Q: The target is an Actinomycetes ketopantoate reductase C-terminal domain-containing protein, possibly one domain of it: MVEPDDRPLGVFPQAGVGVEARADMVEVHHGKLLLNLNNAINALSGLPLRDQLGLRAYRRCLALCQREALAVYRAAGITPARLGPVGPDLTPYLLGLPDALFRRMSAASLRIDAHARSSMWEDLQRGQPTEIDSLQGEIVTLAAAHGLRAPANARLAALVREAESTPRTWSGPELRAAAGPGTKP

The starting minibinder has 92 residues: MRKLSKEEREELLEFIEEFIRVLEEAIKEVKNNPDEESRKILEALKRMLKAMKKLKKELKENGEFSDESEELLEFFGFMFPLDIFFKRRRRR

Backbone model:
């Protein structure tokens, strides 16, 4: 299995092997999936990751997708791995901070490549199929298996599939409006 | 995560101290608008602040990082690709 280029800092090492490794892999997979839901938003934005994450409308799209995924995980009995000090339940609230606060939180770290983009954006530029079915599509499929809907995830997946044939970029307000009003638990 | 040089530790300390300052300011601003969402935002900010203060203490002690602090540094590399955390060999 070839690891994608857009993976963050690499795979967290697993100390154990055997039976326990399988359970940890499922939790890690779903923890990473929550973060990787941003790939679709970045690809549709047409912006570098730094610029896209700096705009609240795009971050609200990600938060909406994450909240839907978390509700689906609860119904499925999946506990996503914690990939940071905040944890998955609270991460969507940090994404909703105003731009000025969020950018200041990230400013001390801004030595990132100003041109860095997601691998999904690169796939669209090359006219290649994306991994959207393994990202937003996985959430939609899991939701359906448990009698739930994931409308923001479904909408973003549809927009990416359209972009695979007919490229288009979306401003933050356009994409946020397209993602829908959201579902509050 | 590899061992950090003295210069890398000083740079990381400056990053951590600025991040703590920003978190403390964000907490103050969010407290000015109390509602249910603000309460959850505060919880998230306070968790991050606690983790950052622990990392700062460990960095100043110039010893081994705890597992929690190493995971936090890797998390920062994921969320904010930093030269310090994620120095890949690039063409120079």
């Amino acid at each position: 299995m070839v690891e994608p280029d857009d993976r963050p800092l690499g795979v967290f090492p697993q100390a154990g092997v055997g039976v326990e490794a399988r359970a940890d892999m499922v939790e890690v997979h779903h923890g990473k999936l929550l973060l990787n839901l941003n790939n679709a938003i970045n690809a549709l934005s047409g912006l570098p990751l730094r610029d896209q994450l700096g705009l609240r409308a795009y971050r609200r799209c990600l938060a909406l997708c994450q909240r839907e995924a978390l509700a689906v995980y609860r119904a499925a009995g999946i506990t996503p791995a914690r990939l940071g000090p905040v944890g998955p339940d609270l991460t969507p609230y940090l994404l909703g901070l105003p731009d000025a606060l969020f950018r200041r939180m990230s400013a001390a770290s801004l030595r990132i490549d100003a041109h860095a983009r997601s691998s999904m954006w690169e796939d669209l530029q090359r006219g290649q199929p994306t991994e959207i079915d393994s990202l937003q599509g996985e959430i939609v499929t899991l939701a359906a298996a448990h009698g739930l809907r994931a409308p923001a995830n479904a909408r973003l997946a549809a927009l990416v599939r359209e972009a695979e044939s007919t490229p288009r970029t979306w401003s933050g307000p356009e994409l946020r409006a397209a993602a829908g009003p959201g579902t509050k638990p | 995560m590899r061992k950090l040089s003295k210069e890398e530790r000083e740079e990381l300390l400056e990053f951590i101290e600025e991040f703590i300052r920003v978190l403390e300011e964000a907490i103050k601003e969010v407290k000015n608008n109390p509602d249910e969402e603000s309460r959850k935002i505060l919880e998230a900010l306070k968790r991050m602040l606690k983790a950052m203060k622990k990392l700062k203490k460990e960095l100043k002690e110039n010893g081994e990082f705890s597992d929690e602090s190493e995971e936090l540094l890797e998390f920062f590399g994921f969320m904010f690709p930093l030269d310090i955390f994620f120095k890949r060999r690039r063409r120079r």

What is the site like?

A: It includes the target's Arg82 to Val86 loop, a largely hydrophobic stretch from Leu90 to Ala108, and the Ser109 to Asp113 loop. The starting binder has no reliable placement and is the first parent, the design that swaps are made on. All structures and outcomes here are computed predictions, not measurements.

Q: What comes of changing the binder's phenylalanine 75 to tryptophan and phenylalanine 78 to proline?

A: The pair is predicted to be tolerated, without gain, so the parent stays. Trp75 rests on target Leu83, while Pro78 grazes target Ser109 and Leu110.

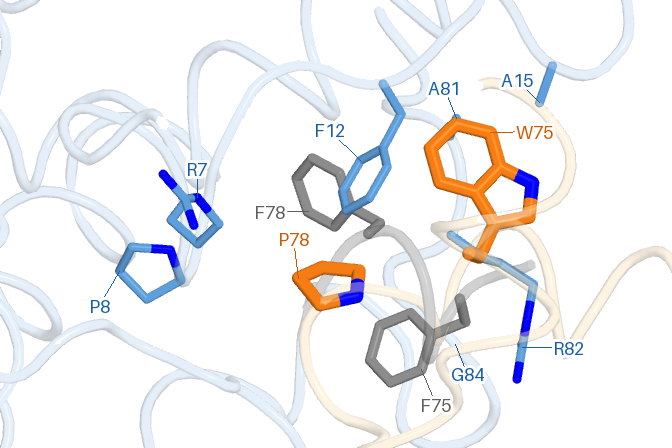
Phenylalanine 75 to tryptophan and phenylalanine 78 to proline, old binder overlaid on the new pose, with old side chains gray, new ones orange and target residues, including Arg82 and Gly84, blue. These views use one predicted model apiece and draw its polar contacts as dashes; only those that persist from model to model count as bonds in the text.

Q: And arginine 47 to tryptophan with glutamate 74 to asparagine?

A: Predicted affinity decreases. Neither version docks convincingly, so contacts cannot say why.

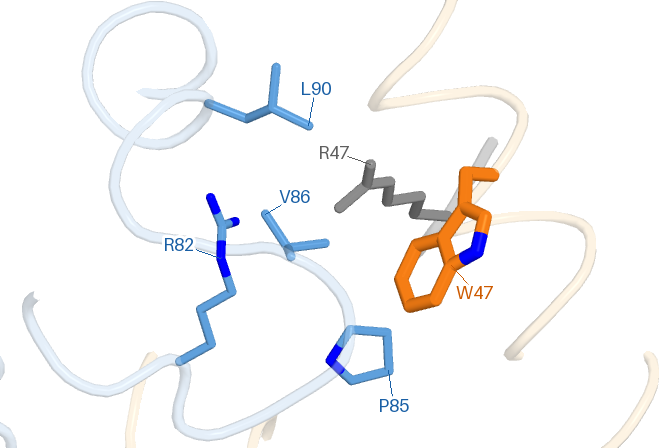
Arginine 47 to tryptophan, with target Arg82, Pro85, Val86 and Leu90.

Q: What about glutamate 18 to proline, lysine 40 to methionine and glutamate 74 to aspartate?

A: Predicted binding is about unchanged, and the swaps are dropped. Met40 lies against target Tyr93; the others find no lasting contact.

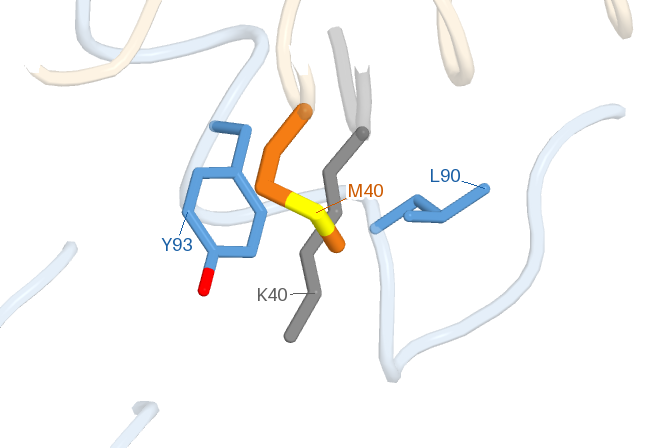
Lysine 40 to methionine, with target Leu90 and Tyr93.

Q: Glutamate 11 to serine and phenylalanine 75 to isoleucine?

A: This round is predicted to be neutral. Placement remains uncertain, and the parent stands.

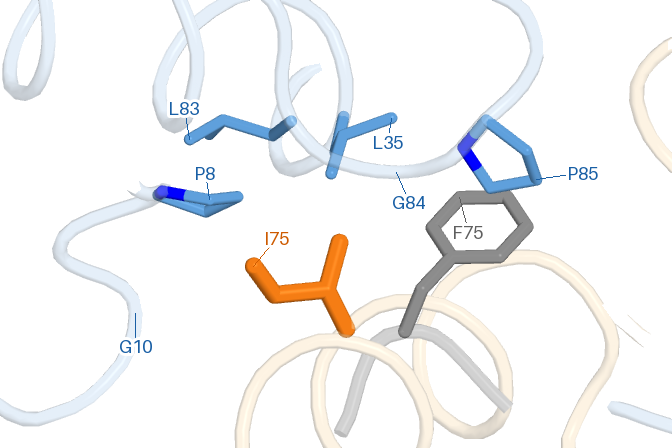
Phenylalanine 75 to isoleucine, with target Leu35, Leu83 and Pro85.

Q: Valine 22 to leucine and glutamate 43 to proline?

A: The design is predicted to bind worse. Proline may disrupt the binder's second helix, but there is no dependable pose to interpret.

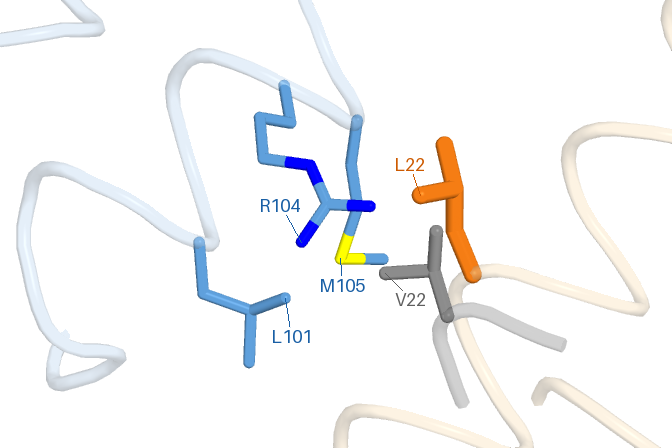
Valine 22 to leucine, with target Leu101, Arg104 and Met105.

Q: How do alanine 44 to serine and phenylalanine 80 to tyrosine fare?

A: Together they are predicted to be damaging. Each adds a hydroxyl, but with docking unresolved, the cause is unclear.

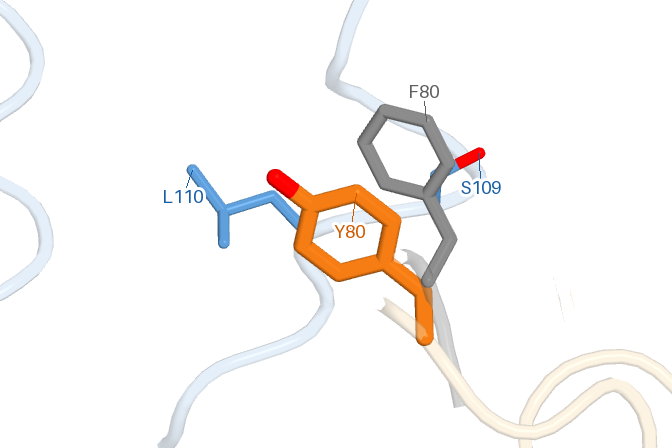
Phenylalanine 80 to tyrosine, old binder overlaid on the new pose, with target Ser109 and Leu110.

Q: Valine 22 to isoleucine and phenylalanine 78 to glutamate?

A: Predicted affinity falls, again with no trustworthy placement to explain it.

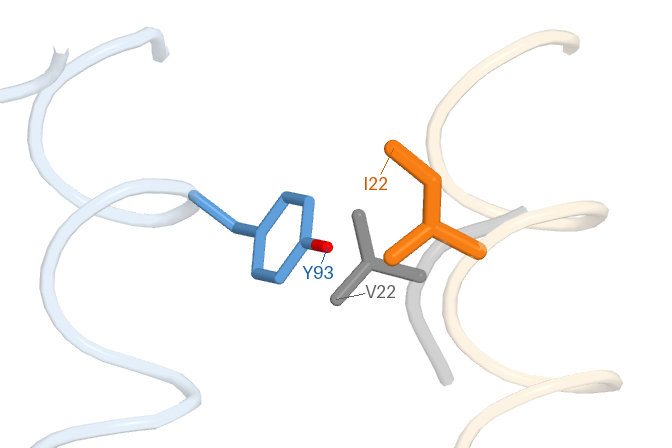
Valine 22 to isoleucine, old binder overlaid on the new pose, with target Tyr93.

Q: Glutamate 18 to lysine, leucine 82 to valine and aspartate 83 to glutamate?

A: This design is predicted to bind far better and becomes the parent. The binder now has a defined pose. Its Val82 sits against target Ser109, its Glu83 lies on target Arg111 with a hydrogen bond between their backbones, and its Lys18 brushes target Ala108. The pairing of loops may anchor it, though no swap can be credited alone.

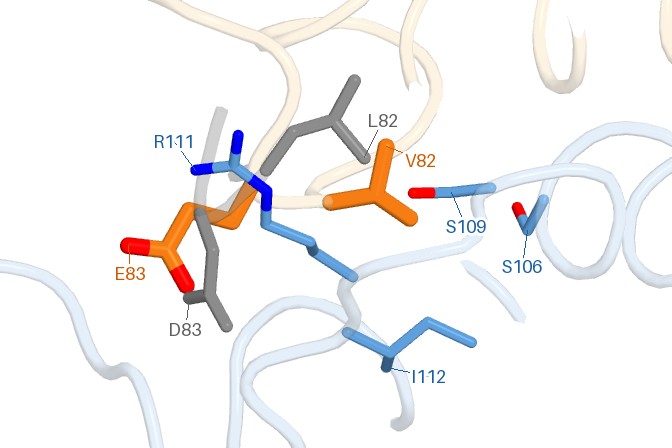
Aspartate 83 to glutamate and leucine 82 to valine, old binder overlaid on the new pose, with target Ser109 and Arg111.

Q: Lysine 18 to proline and arginine 47 to glutamate?

A: The pair is predicted to be damaging. Binder Arg47 lies near the like charge of target Arg82, but packs against target Pro85 and Leu90 and hydrogen-bonds to the Val86 backbone. Glu47 trades these for a salt bridge with Arg82, and the pose moves. Pro18 still skims target Ala108 but may strain its own helix. A new salt bridge does not guarantee a gain.

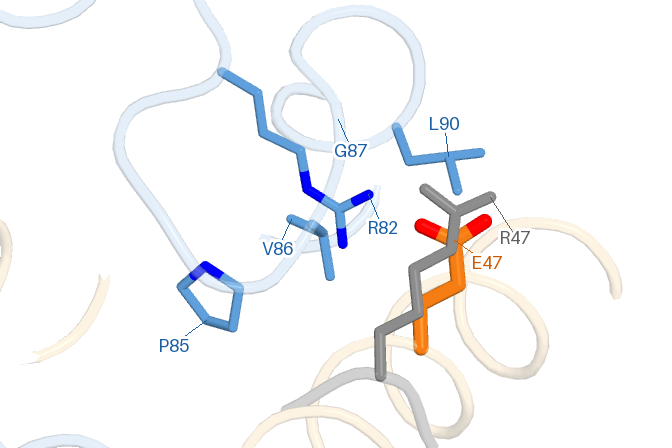
Arginine 47 to glutamate, with target Arg82, Pro85, Val86 and Leu90.

Q: What about lysine 18 to tryptophan with arginine 88 to methionine?

A: Predicted affinity decreases. Trp18 gains packing against target Ala107 and Ala108, and binder position 88 stays unengaged. However, binder Phe15, Met79 and Pro81 lose target Ser109, Leu95 and Leu49 respectively, which may outweigh that.

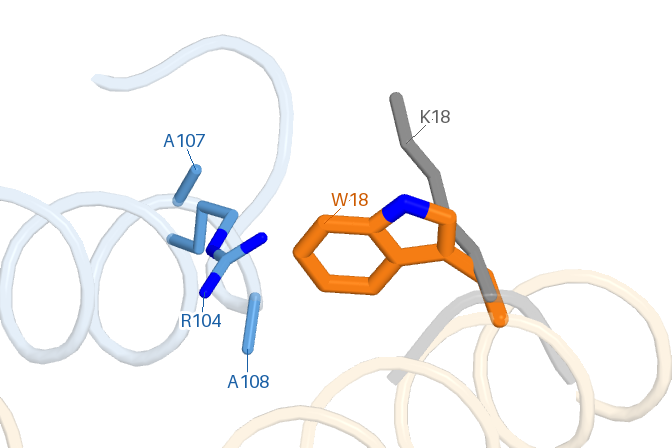
Lysine 18 to tryptophan, with target Arg104, Ala107 and Ala108.

Q: Glutamate 11 to aspartate and phenylalanine 78 to leucine?

A: The result is predicted to bind worse. Asp11 loses glutamate's salt bridge to target Arg111, Leu78 loses the ring's packing against target Leu35 and Asn38, and the binder shifts. Both swaps preserve chemical character, so lost reach is a plausible cause.

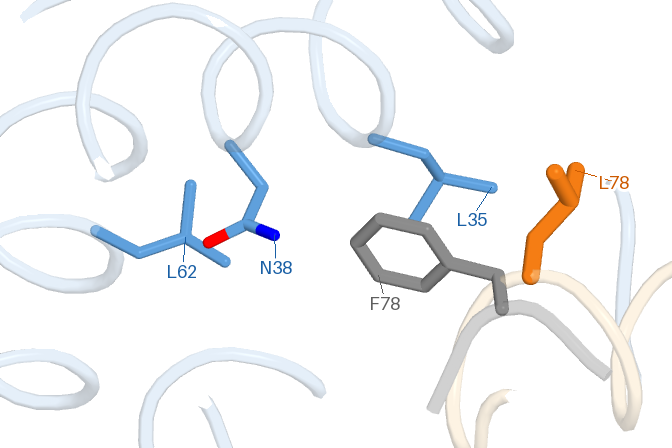
Phenylalanine 78 to leucine, with target Leu35 and Asn38.

Q: Glutamate 11 to valine, lysine 18 to isoleucine and arginine 47 to leucine?

A: Predicted affinity decreases sharply. Val11 and Ile18 meet target Leu110 and Ala108, but the bridge to target Arg111 disappears. Leu47 makes only glancing contact and cannot hydrogen-bond to target Val86. The hydrophobic contacts apparently fail to replace the polar ones.

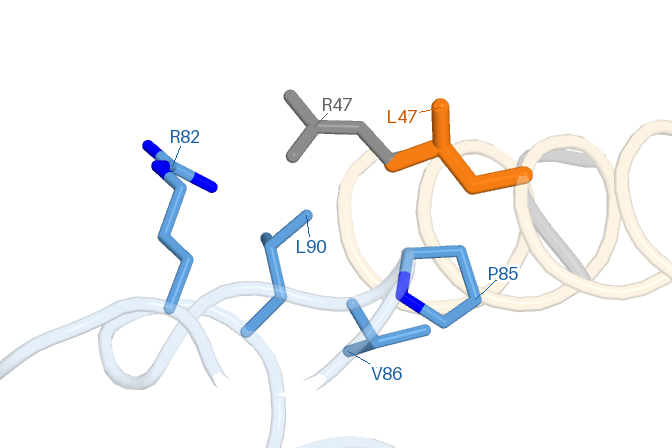
Arginine 47 to leucine, with target Arg82, Pro85, Val86 and Leu90.

Q: Phenylalanine 75 to tryptophan and methionine 79 to valine?

A: These are predicted to be advantageous and are carried forward. Trp75 keeps phenylalanine's contacts with target Gly84, Val86 and Leu94 and adds Leu35, Leu83 and Pro85. Val79 gives up methionine's packing against target Thr91, Leu94, Leu95 and Phe102. The broader ring may more than compensate. It brings no gain in the first round, perhaps because the parent and companion swap differ.

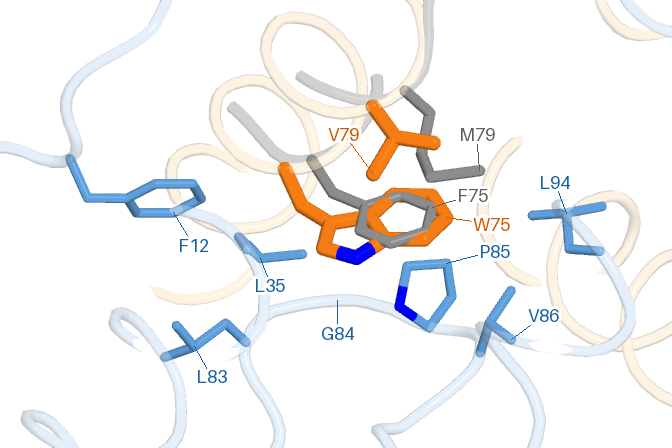
Phenylalanine 75 to tryptophan and methionine 79 to valine, with target Leu35, Leu83 to Val86, and Leu94.

Q: Valine 22 to phenylalanine and arginine 47 to phenylalanine?

A: This version is predicted to bind far worse, and its placement becomes unreliable. In the parent, Val22 nestles against target Arg104 and Met105, where a ring may not fit. Phe47 also cannot supply arginine's hydrogen bond.

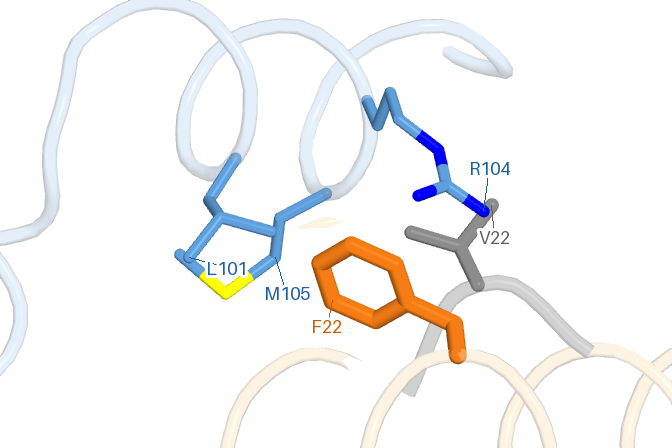
Valine 22 to phenylalanine, with target Leu101, Arg104 and Met105.

Q: How about glutamate 37 to aspartate and phenylalanine 85 to proline?

A: Predicted affinity increases, making this the parent. Asp37 retains contact with target Tyr93, while binder Pro85 loses phenylalanine's faint touch on target Arg111. Binder Phe80 gains a backbone hydrogen bond to target Ser106. Proline might steady the binder's loop, but the swapped residues' own contacts don't explain the gain.

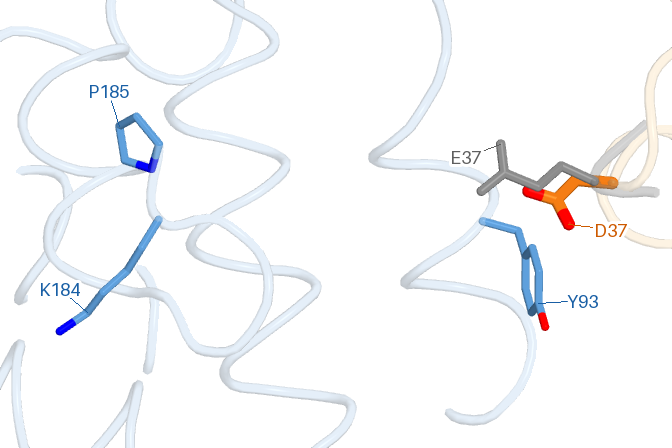
Glutamate 37 to aspartate, with target Tyr93, Lys184 and Pro185.

Q: Phenylalanine 15 to threonine and glutamate 43 to isoleucine?

A: The combination is predicted to be damaging. Thr15 touches target Ser109 and Leu110, where the ring covers Ala108 and Ser109, and Ile43 keeps target Leu90. Elsewhere, binder Glu25 loses its salt bridge to target Arg104, and binder Glu83 nears the like-charged target Asp113. Either could contribute.

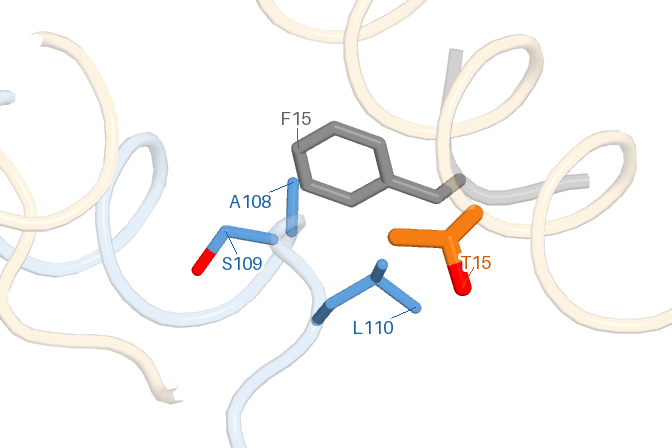
Phenylalanine 15 to threonine, with target Ala108, Ser109 and Leu110.

Q: Alanine 44 to glycine and arginine 47 to leucine?

A: They are predicted to be tolerated, but are not kept. Both loosen contact around target Val86, and arginine's hydrogen bond goes, while binder Leu45 picks up target Leu94. Arg47 thus seems dispensable here, suggesting that the earlier large loss with Leu47 involves its companion swaps.

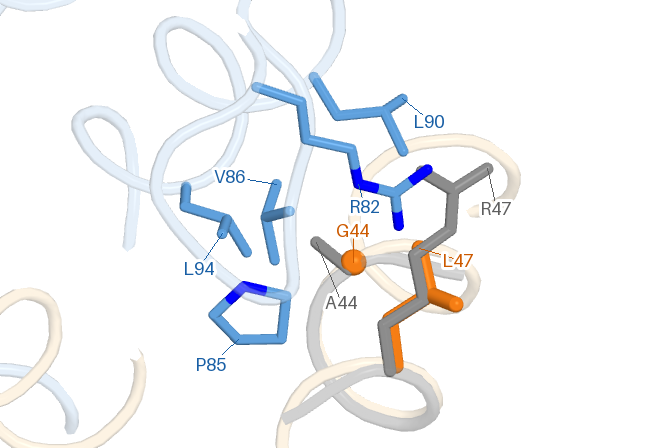
Arginine 47 to leucine and alanine 44 to glycine, with target Pro85, Val86, Leu90 and Leu94.

Q: Glutamate 14 to lysine and lysine 18 to phenylalanine?

A: Predicted affinity decreases greatly. Lys14 loses glutamate's contact with target Leu110, while Phe18 spreads from target Ala108 onto Ala107. The binder repositions, and its Leu72, Phe76 and Phe80 leave target Gly84, Pro85 and Leu94 respectively. As with tryptophan, bulk at position 18 may cost packing farther away.

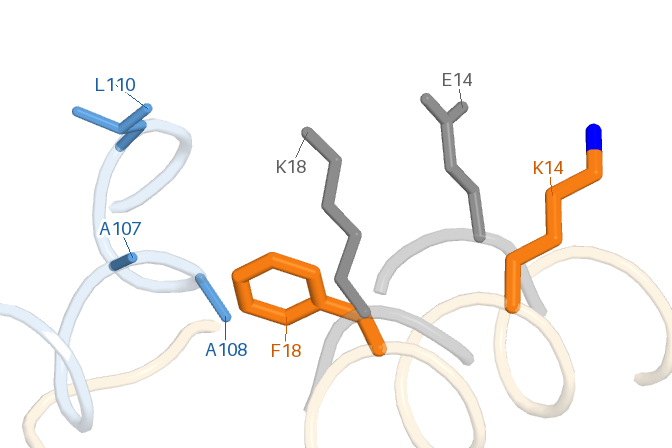
Lysine 18 to phenylalanine and glutamate 14 to lysine, with target Ala107, Ala108 and Leu110.

Q: Which design is best overall?

A: The one carrying Lys18, Asp37, Trp75, Val79, Val82, Glu83 and Pro85, which has a confidently modelled interface and is predicted to bind far better than the start: MRKLSKEEREELLEFIEKFIRVLEEAIKEVKNNPDEDSRKILEALKRMLKAMKKLKKELKENGEFSDESEELLEWFGFVFPVEIPFKRRRRR

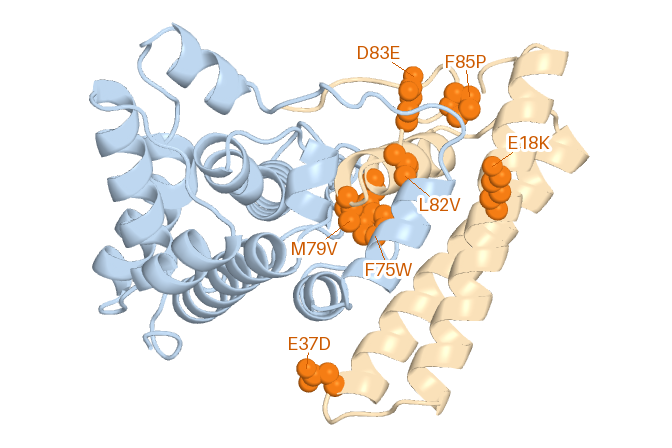
The final complex, target pale blue and binder pale orange, with side chains that differ from the start as orange spheres.

Q: What does this target want from a binder?

A: The predictions favor hydrophobic packing edged with polar contacts. A broad aromatic at binder position 75 covers target Leu83 to Val86, Phe78 reaches target Leu35, and Met48 and Phe80 meet target Leu94 and Met105. On the binder's first helix, they favor an aromatic at 15, lysine at 18, compact valine at 22, and glutamates, with Glu11 bridging to target Arg111 and Glu25 and Glu29 to target Arg104. The binder's loop, carrying Val82 and Glu83, adds backbone hydrogen bonds to target Ser106 and Ser109.

They disfavor rings at binder positions 18 and 22, shorter side chains at 11, 15 and 78, and charge reversal at 14 or 47. Since every round combines swaps, these preferences remain inferences.